# Fitting a minibinder to a Kangiella DUF2059 protein

A methionine on one of the target's loops is the most distinctive residue of this site, with several binder side chains gathered around it. The target is a DUF2059 domain-containing protein from Kangiella, possibly just one domain of it. The binder has 67 residues, arranged as an N-terminal loop and two helices.

Target sequence: MKLTQSLALFFFVILGSSASLANDQGQSNDAHTQAIIDILDAIDTPNITRRAMMNSFAQDTSGDISDEFANCVNQNLTDDMLYEMFIPVYRTNLDQNTTANLAEFFQTETGKKFGIIVRIQTGEDLPMPNMTAEDMRVYTQYENDILSLGNDQLVADAEAAGMQMGMQLGLDCADSL

Starting binder: MFVVYFLAGGLIRLLAEAIDAIKEDVDENGEPTIEEARKIVDKAKEKWNKLVKEKSKEYKEKFKEKL

All structures and outcomes here are computed, and none has been tested experimentally. Each candidate is made from the best design so far, called the reference, and compared with it. Edits always refer to the binder.

## Across both helices and the N-terminal loop

Candidate 1 is L15D+K45D. Binder Leu15, in the first helix, rests on target Val118, while binder Lys45, in the second, lies against target Gln121. The predicted verdict is an impaired binder, and the edits are dropped. No reliable binding pose emerges. A carboxylate beside valine probably pays to shed its water and gets little back, though either edit could be responsible.

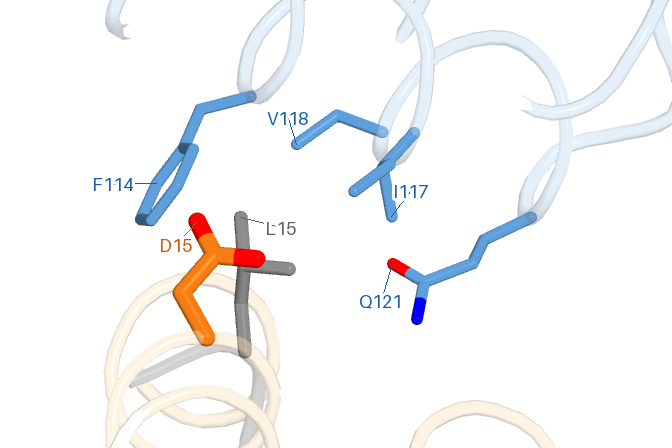
L15D near target Phe114, Ile117, Val118 and Gln121, with the old side chain gray, the new one orange and target residues blue. Each close-up shows one of several predicted models, with close polar atoms joined by dashes; the text goes by what most predictions agree on, which may be fewer bonds.

Candidate 2 is K55L+Y59V, both in the second helix. Binder Lys55 grazes target Glu159, and binder Tyr59 hydrogen-bonds to that glutamate while leaning on target Met163. The variant is predicted to hold the target more loosely than the reference does. Its placement is uncertain, but neither new side chain can offer a charge or hydrogen bond to Glu159, which may explain the loss.

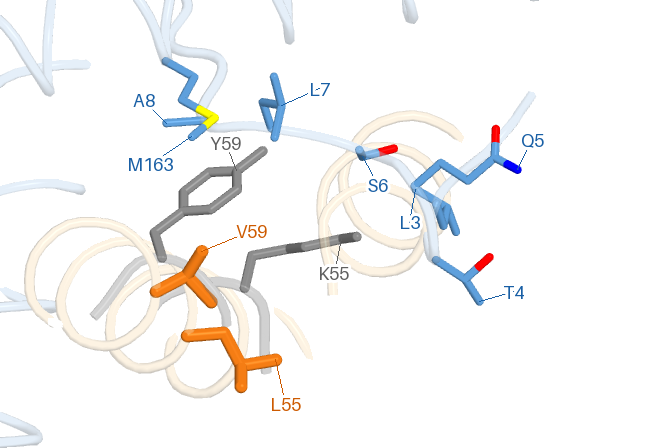
K55L+Y59V laid onto the reference pose, with target Met163 and the stretch from Leu3 to Ala8.

Candidate 3 is Y5F+R38V. Binder Tyr5, in the N-terminal loop, only brushes target Glu159, and binder Arg38, in the second helix, lies on target Met128, the loop methionine. Predicted affinity holds steady, so the reference stays. Phe5 now meets target Met53, and Val38 still covers Met128. Elsewhere, binder Lys64 gains a salt bridge to target Asp64, while binder Phe2 leaves target Ile65. The edits may each be harmless, or they may offset one another.

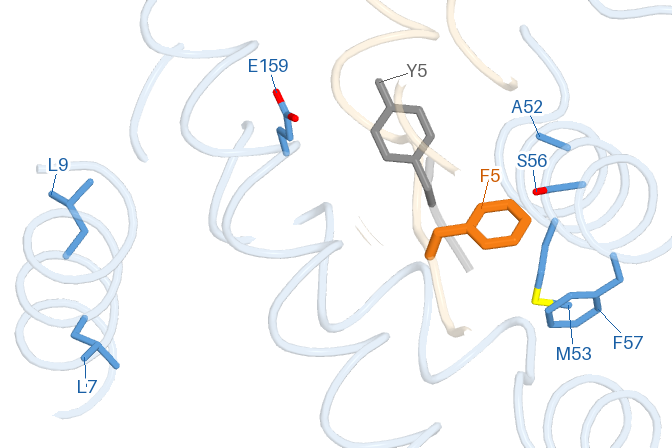
Y5F with target Ala52, Met53, Ser56, Phe57 and Glu159.

Candidate 4 is A8F. Binder Ala8, early in the first helix, sits against target Phe86. The computed verdict is a poorer binder, and Ala8 stays. The variant cannot be placed with confidence. The ring may be hard to accommodate in this version of the binder, but there are no dependable contacts to confirm that.

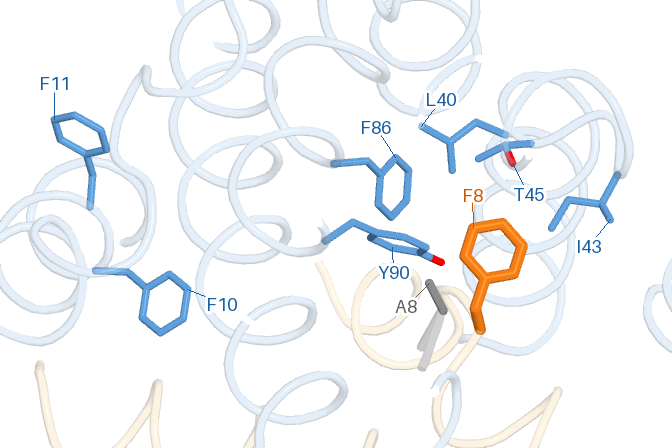
A8F with target Leu40, Ile43, Thr45, Phe86 and Tyr90.

## The connecting loop and the second helix

Candidate 5 is E31Q+E58D. Binder Glu31, between the helices, touches target Thr132 and Ala133 and hydrogen-bonds to the Ala133 backbone. Binder Glu58, in the second helix, has no lasting partner on the target. The modelled grip is looser than the reference's, and no trustworthy pose results. Glutamine could weaken the backbone interaction, and aspartate suits a helix less well than glutamate, but the two effects cannot be separated.

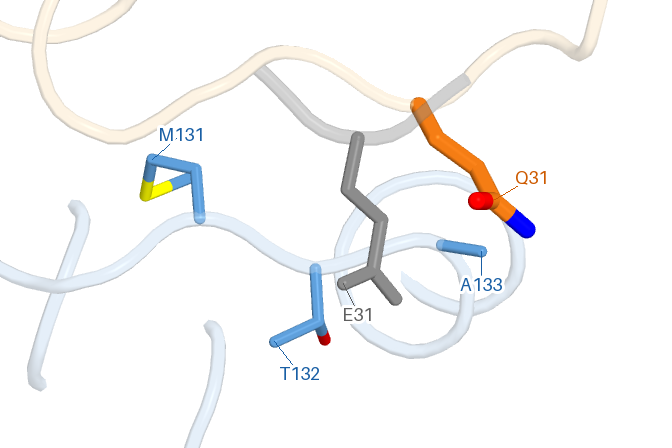
E31Q laid onto the reference pose beside target Met131, Thr132 and Ala133.

Candidate 6 is K55F+F63L. Binder Lys55 is at the edge of target Glu159, while binder Phe63, late in the second helix, covers target Met167, Gly170 and Leu171. Predicted affinity goes down, and the binding position becomes unclear. Leucine may fill the shallow surface over the glycine less well than a flat ring, although the lysine replacement could also account for the result.

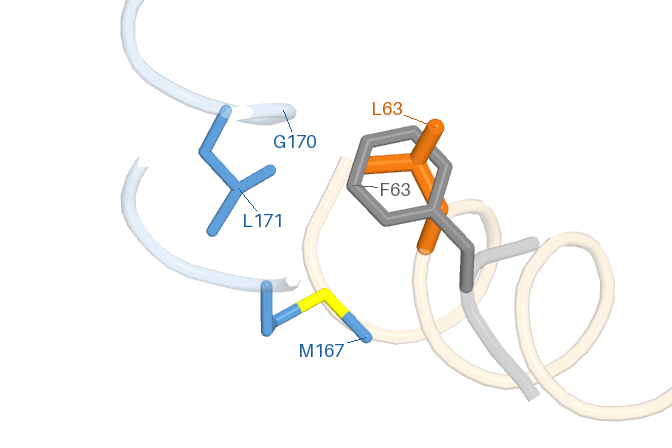
F63L with target Met167, Gly170 and Leu171.

Candidate 7 is K55H alone, replacing the binder lysine that skims target Glu159. The predicted verdict is an impaired binder, so the starting design remains the reference. Again there is no dependable pose. Leucine, phenylalanine and mostly neutral histidine all remove a positive charge near Glu159, which suggests that Lys55 matters more than its light contact implies. It also means Y59V and F63L cannot be blamed individually.

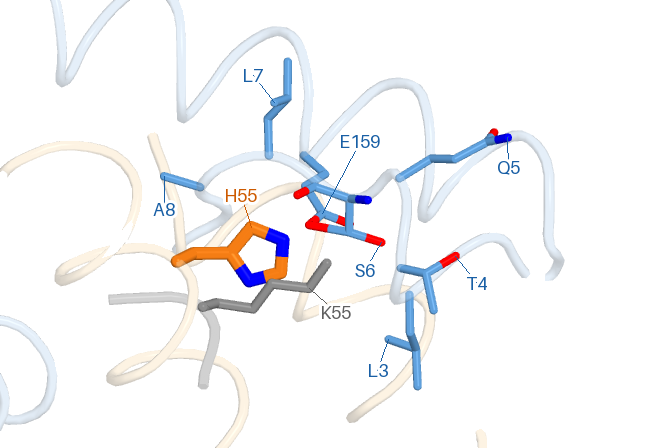
K55H laid onto the reference pose, with target Glu159 and the stretch from Leu3 to Ala8.

## Around the two ends of the helical pair

Candidate 8 is Y5L, at the binder tyrosine that makes only glancing contact with target Glu159. This variant is predicted to hold the target more tightly and becomes the reference. Leu5 itself just reaches target Met53, while binder Arg13 newly lies against target Gly150 and hydrogen-bonds to its backbone. Phenylalanine brought no net gain when paired with R38V, so a smaller, non-aromatic side chain may help the loop and first helix settle.

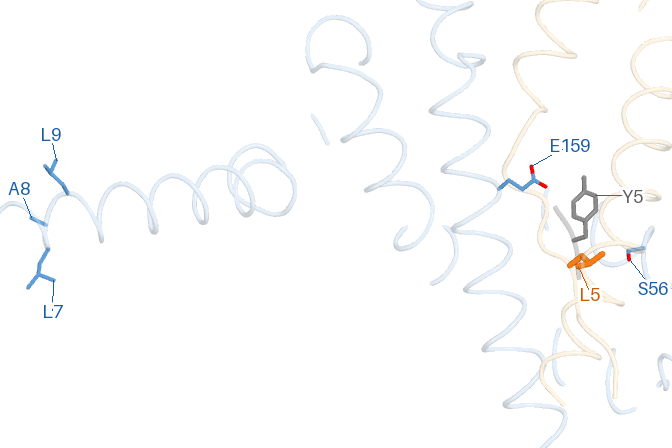
Y5L with target Leu7, Ala8, Leu9, Ser56 and Glu159.

Candidate 9 is A8F+S56H. Binder Ala8 now touches target Phe86 and Ala158, and binder Ser56, in the second helix, hydrogen-bonds to the target's own Ser56. Computed affinity goes up, and both edits carry forward. Phe8 nestles against target Ile43 and Tyr90. Binder His56 contacts target Ser56, Phe57 and Asp60, hydrogen-bonding to the aspartate. Target Gln121 also trades contact with binder Leu15 for Leu11.

A8F alone did worse in the starting design, so the ring is not simply beneficial. Leu5 or His56 may let it fit, or His56 may outweigh its cost.

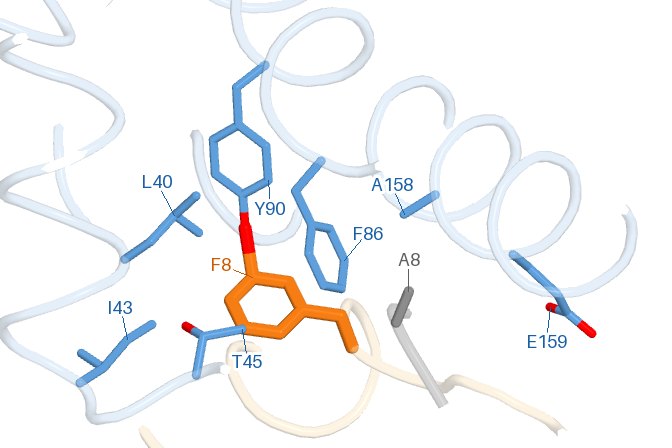
A8F with target Ile43, Thr45, Phe86, Tyr90 and Ala158.

## The Met128 loop

Candidate 10 is I34P. Binder Ile34, at the start of the second helix, rests on target Met128 and Asn130. The predicted verdict is an improved binder, making this the reference. Pro34 keeps both partners. Binder Ile22 gains target Met131 and binder Val26 gains target Ala133 and Met136, while binder Pro32 and Val52 lose target Met131 and Ala52, respectively. Proline suits a helix's first turn, so it may steady this corner.

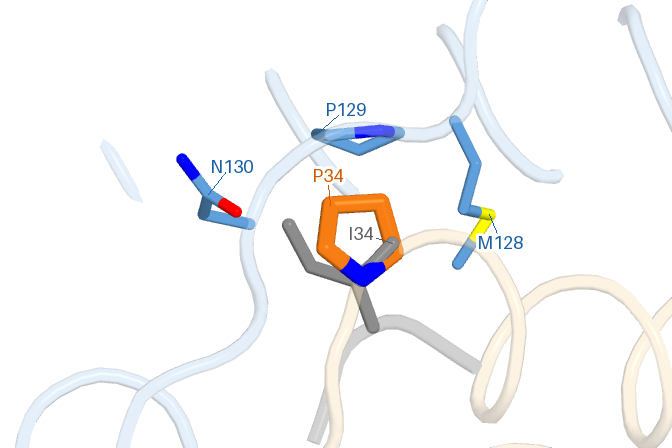
I34P with target Met128, Pro129 and Asn130.

Candidate 11 is R38W. In the reference, binder Arg38 lies along target Ile120 and Met128 and hydrogen-bonds to the backbone of target Leu126. The variant is predicted to hold on far more loosely and is set aside. Trp38 keeps Ile120 and Met128 and adds target Pro127, but the hydrogen bond disappears. Binder Leu11 and Ile22 lose target Gln121 and Met131, though binder Ile12 gains target Gly150. Since valine was tolerated in an earlier pairing, rigid bulk is a likelier problem than the missing bond alone.

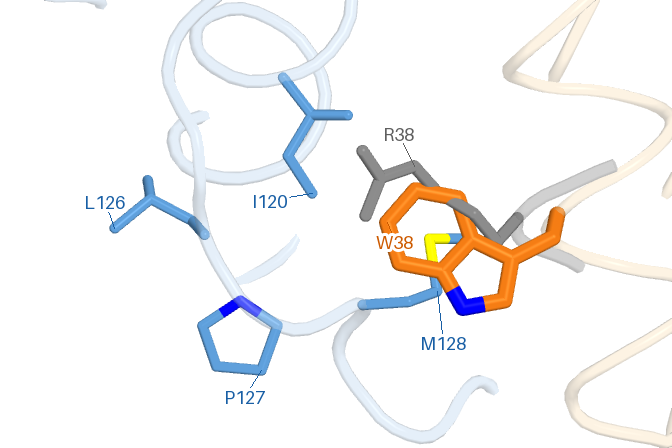
R38W with target Ile120, Leu126, Pro127 and Met128.

## The N-terminus and the faces of the helices

Candidate 12 is F2K. Binder Phe2, in the N-terminal loop, now has only slight contact with target Phe57. Predicted affinity falls sharply, so Phe2 stays. Lys2 lies against target Ile65, while farther away binder Ile22 loses target Met131 and binder Val26 loses target Ala133 and Met136. A charge may sit poorly on this hydrophobic patch, but the local contacts do not explain so large a drop.

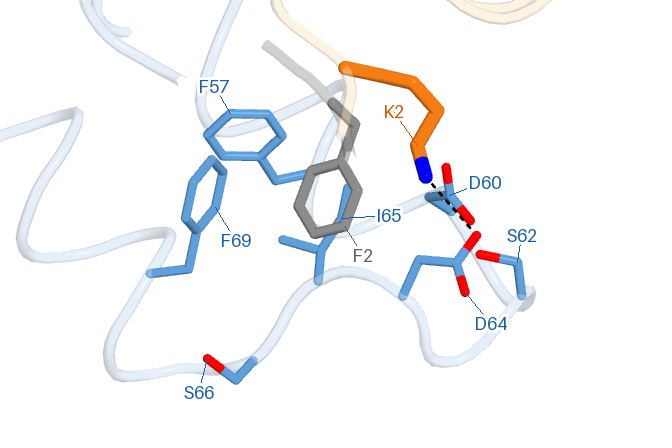
F2K with target Phe57, Asp60, Asp64, Ile65 and Phe69.

Candidate 13 is A16G. Binder Ala16, midway along the first helix, just reaches target Tyr139 and Leu147. The computed verdict is an equivalent binder, and the reference is unchanged. Gly16 stays at the margin of the same residues, and binder Ile12 picks up target Gly150. The alanine methyl apparently contributes little.

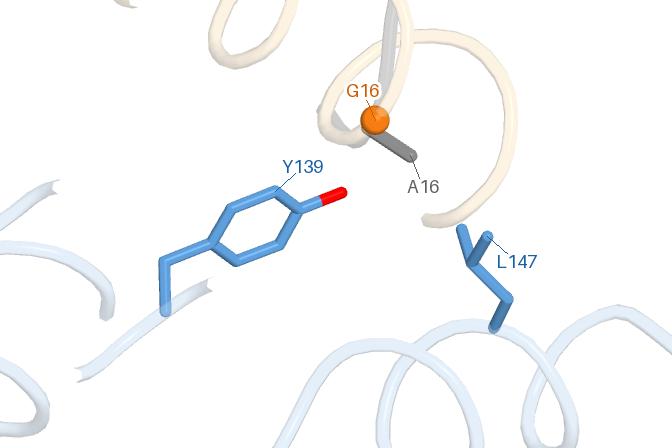
A16G with target Tyr139 and Leu147.

Candidate 14 is A16I+V26I. Binder Ala16 skims target Tyr139 and Leu147, and binder Val26, late in the same helix, touches target Ala133 and Met136. The modelled hold is tighter, and both edits enter the reference. Ile16 sits against target Ile146 and Leu147. Ile26 keeps valine's partners and adds target Thr132, although binder Ile22 loses Met136. Both larger side chains plausibly fill spare room, but their shares of the gain are unknown.

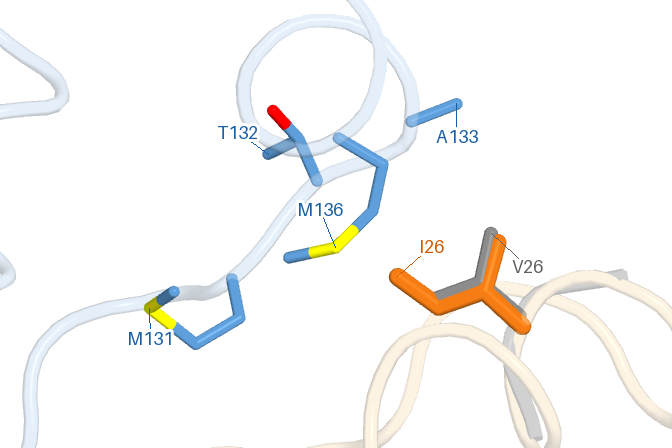
V26I with target Met131, Thr132, Ala133 and Met136.

Candidate 15 is V41S. Binder Val41, in the second helix, is surrounded by target Ile117, Ile120, Gln121 and Met128. Predicted affinity drops steeply, and the edit is discarded. Ser41 retains only Met128. A small polar side chain probably leaves this mostly hydrophobic pocket underfilled.

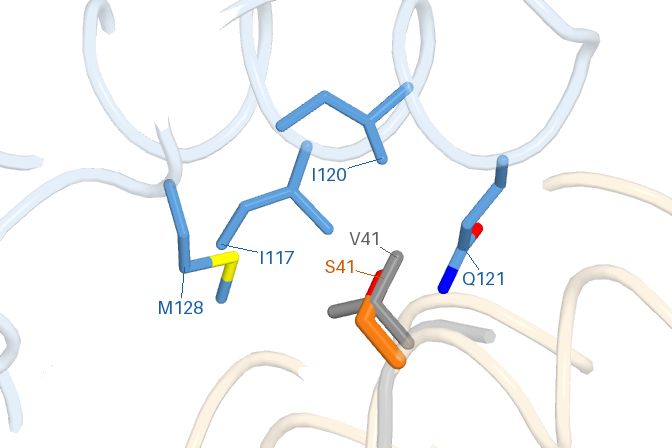
V41S with target Ile117, Ile120, Gln121 and Met128.

## What the target wants

The best design is candidate 14, carrying Y5L+A8F+A16I+V26I+I34P+S56H. It has a confidently modelled interface and is predicted to bind far better than the starting design.

Final binder: MFVVLFLFGGLIRLLIEAIDAIKEDIDENGEPTPEEARKIVDKAKEKWNKLVKEKHKEYKEKFKEKL

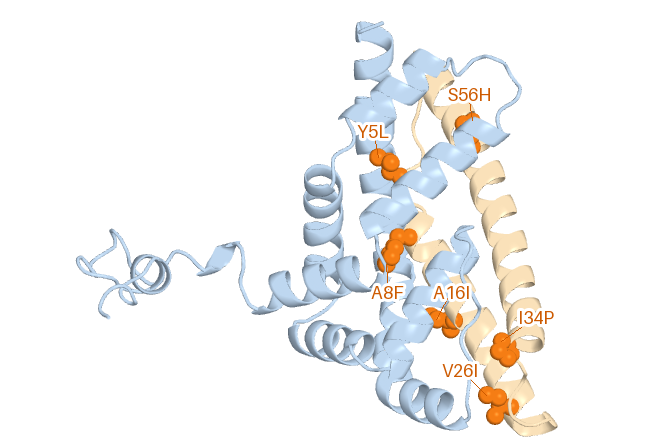
The final complex, with the target pale blue, the binder pale orange and side chains that differ from the start as orange spheres.

The predictions favor a long, closely fitted hydrophobic face. Around target Met128, they favor valine at binder position 41, proline at 34 and a side chain less bulky than tryptophan at 38. The N-terminal loop does best with Phe2 and Leu5. Along the first helix, binder Leu11, Leu15 and Ile19 cover the target patch around Phe114 and Val118, and Ile16 and Ile26, favored as a pair, extend that surface. Binder Phe8 is supported only alongside Leu5 and His56.

The predictions also favor keeping polar partners for the target's acidic residues. In the final model, binder Lys55 forms a salt bridge and Tyr59 a hydrogen bond with target Glu159, while binder His56 and Lys60 engage target Asp60. Binder Arg13 pairs with target Asp152. Binder Glu31 and Phe63 are sensible to keep, though neither was changed alone.

The edits to avoid, on these predictions, are lysine at binder position 2, tryptophan at 38, serine at 41, loss of the positive charge at 55, and paired aspartates at 15 and 45.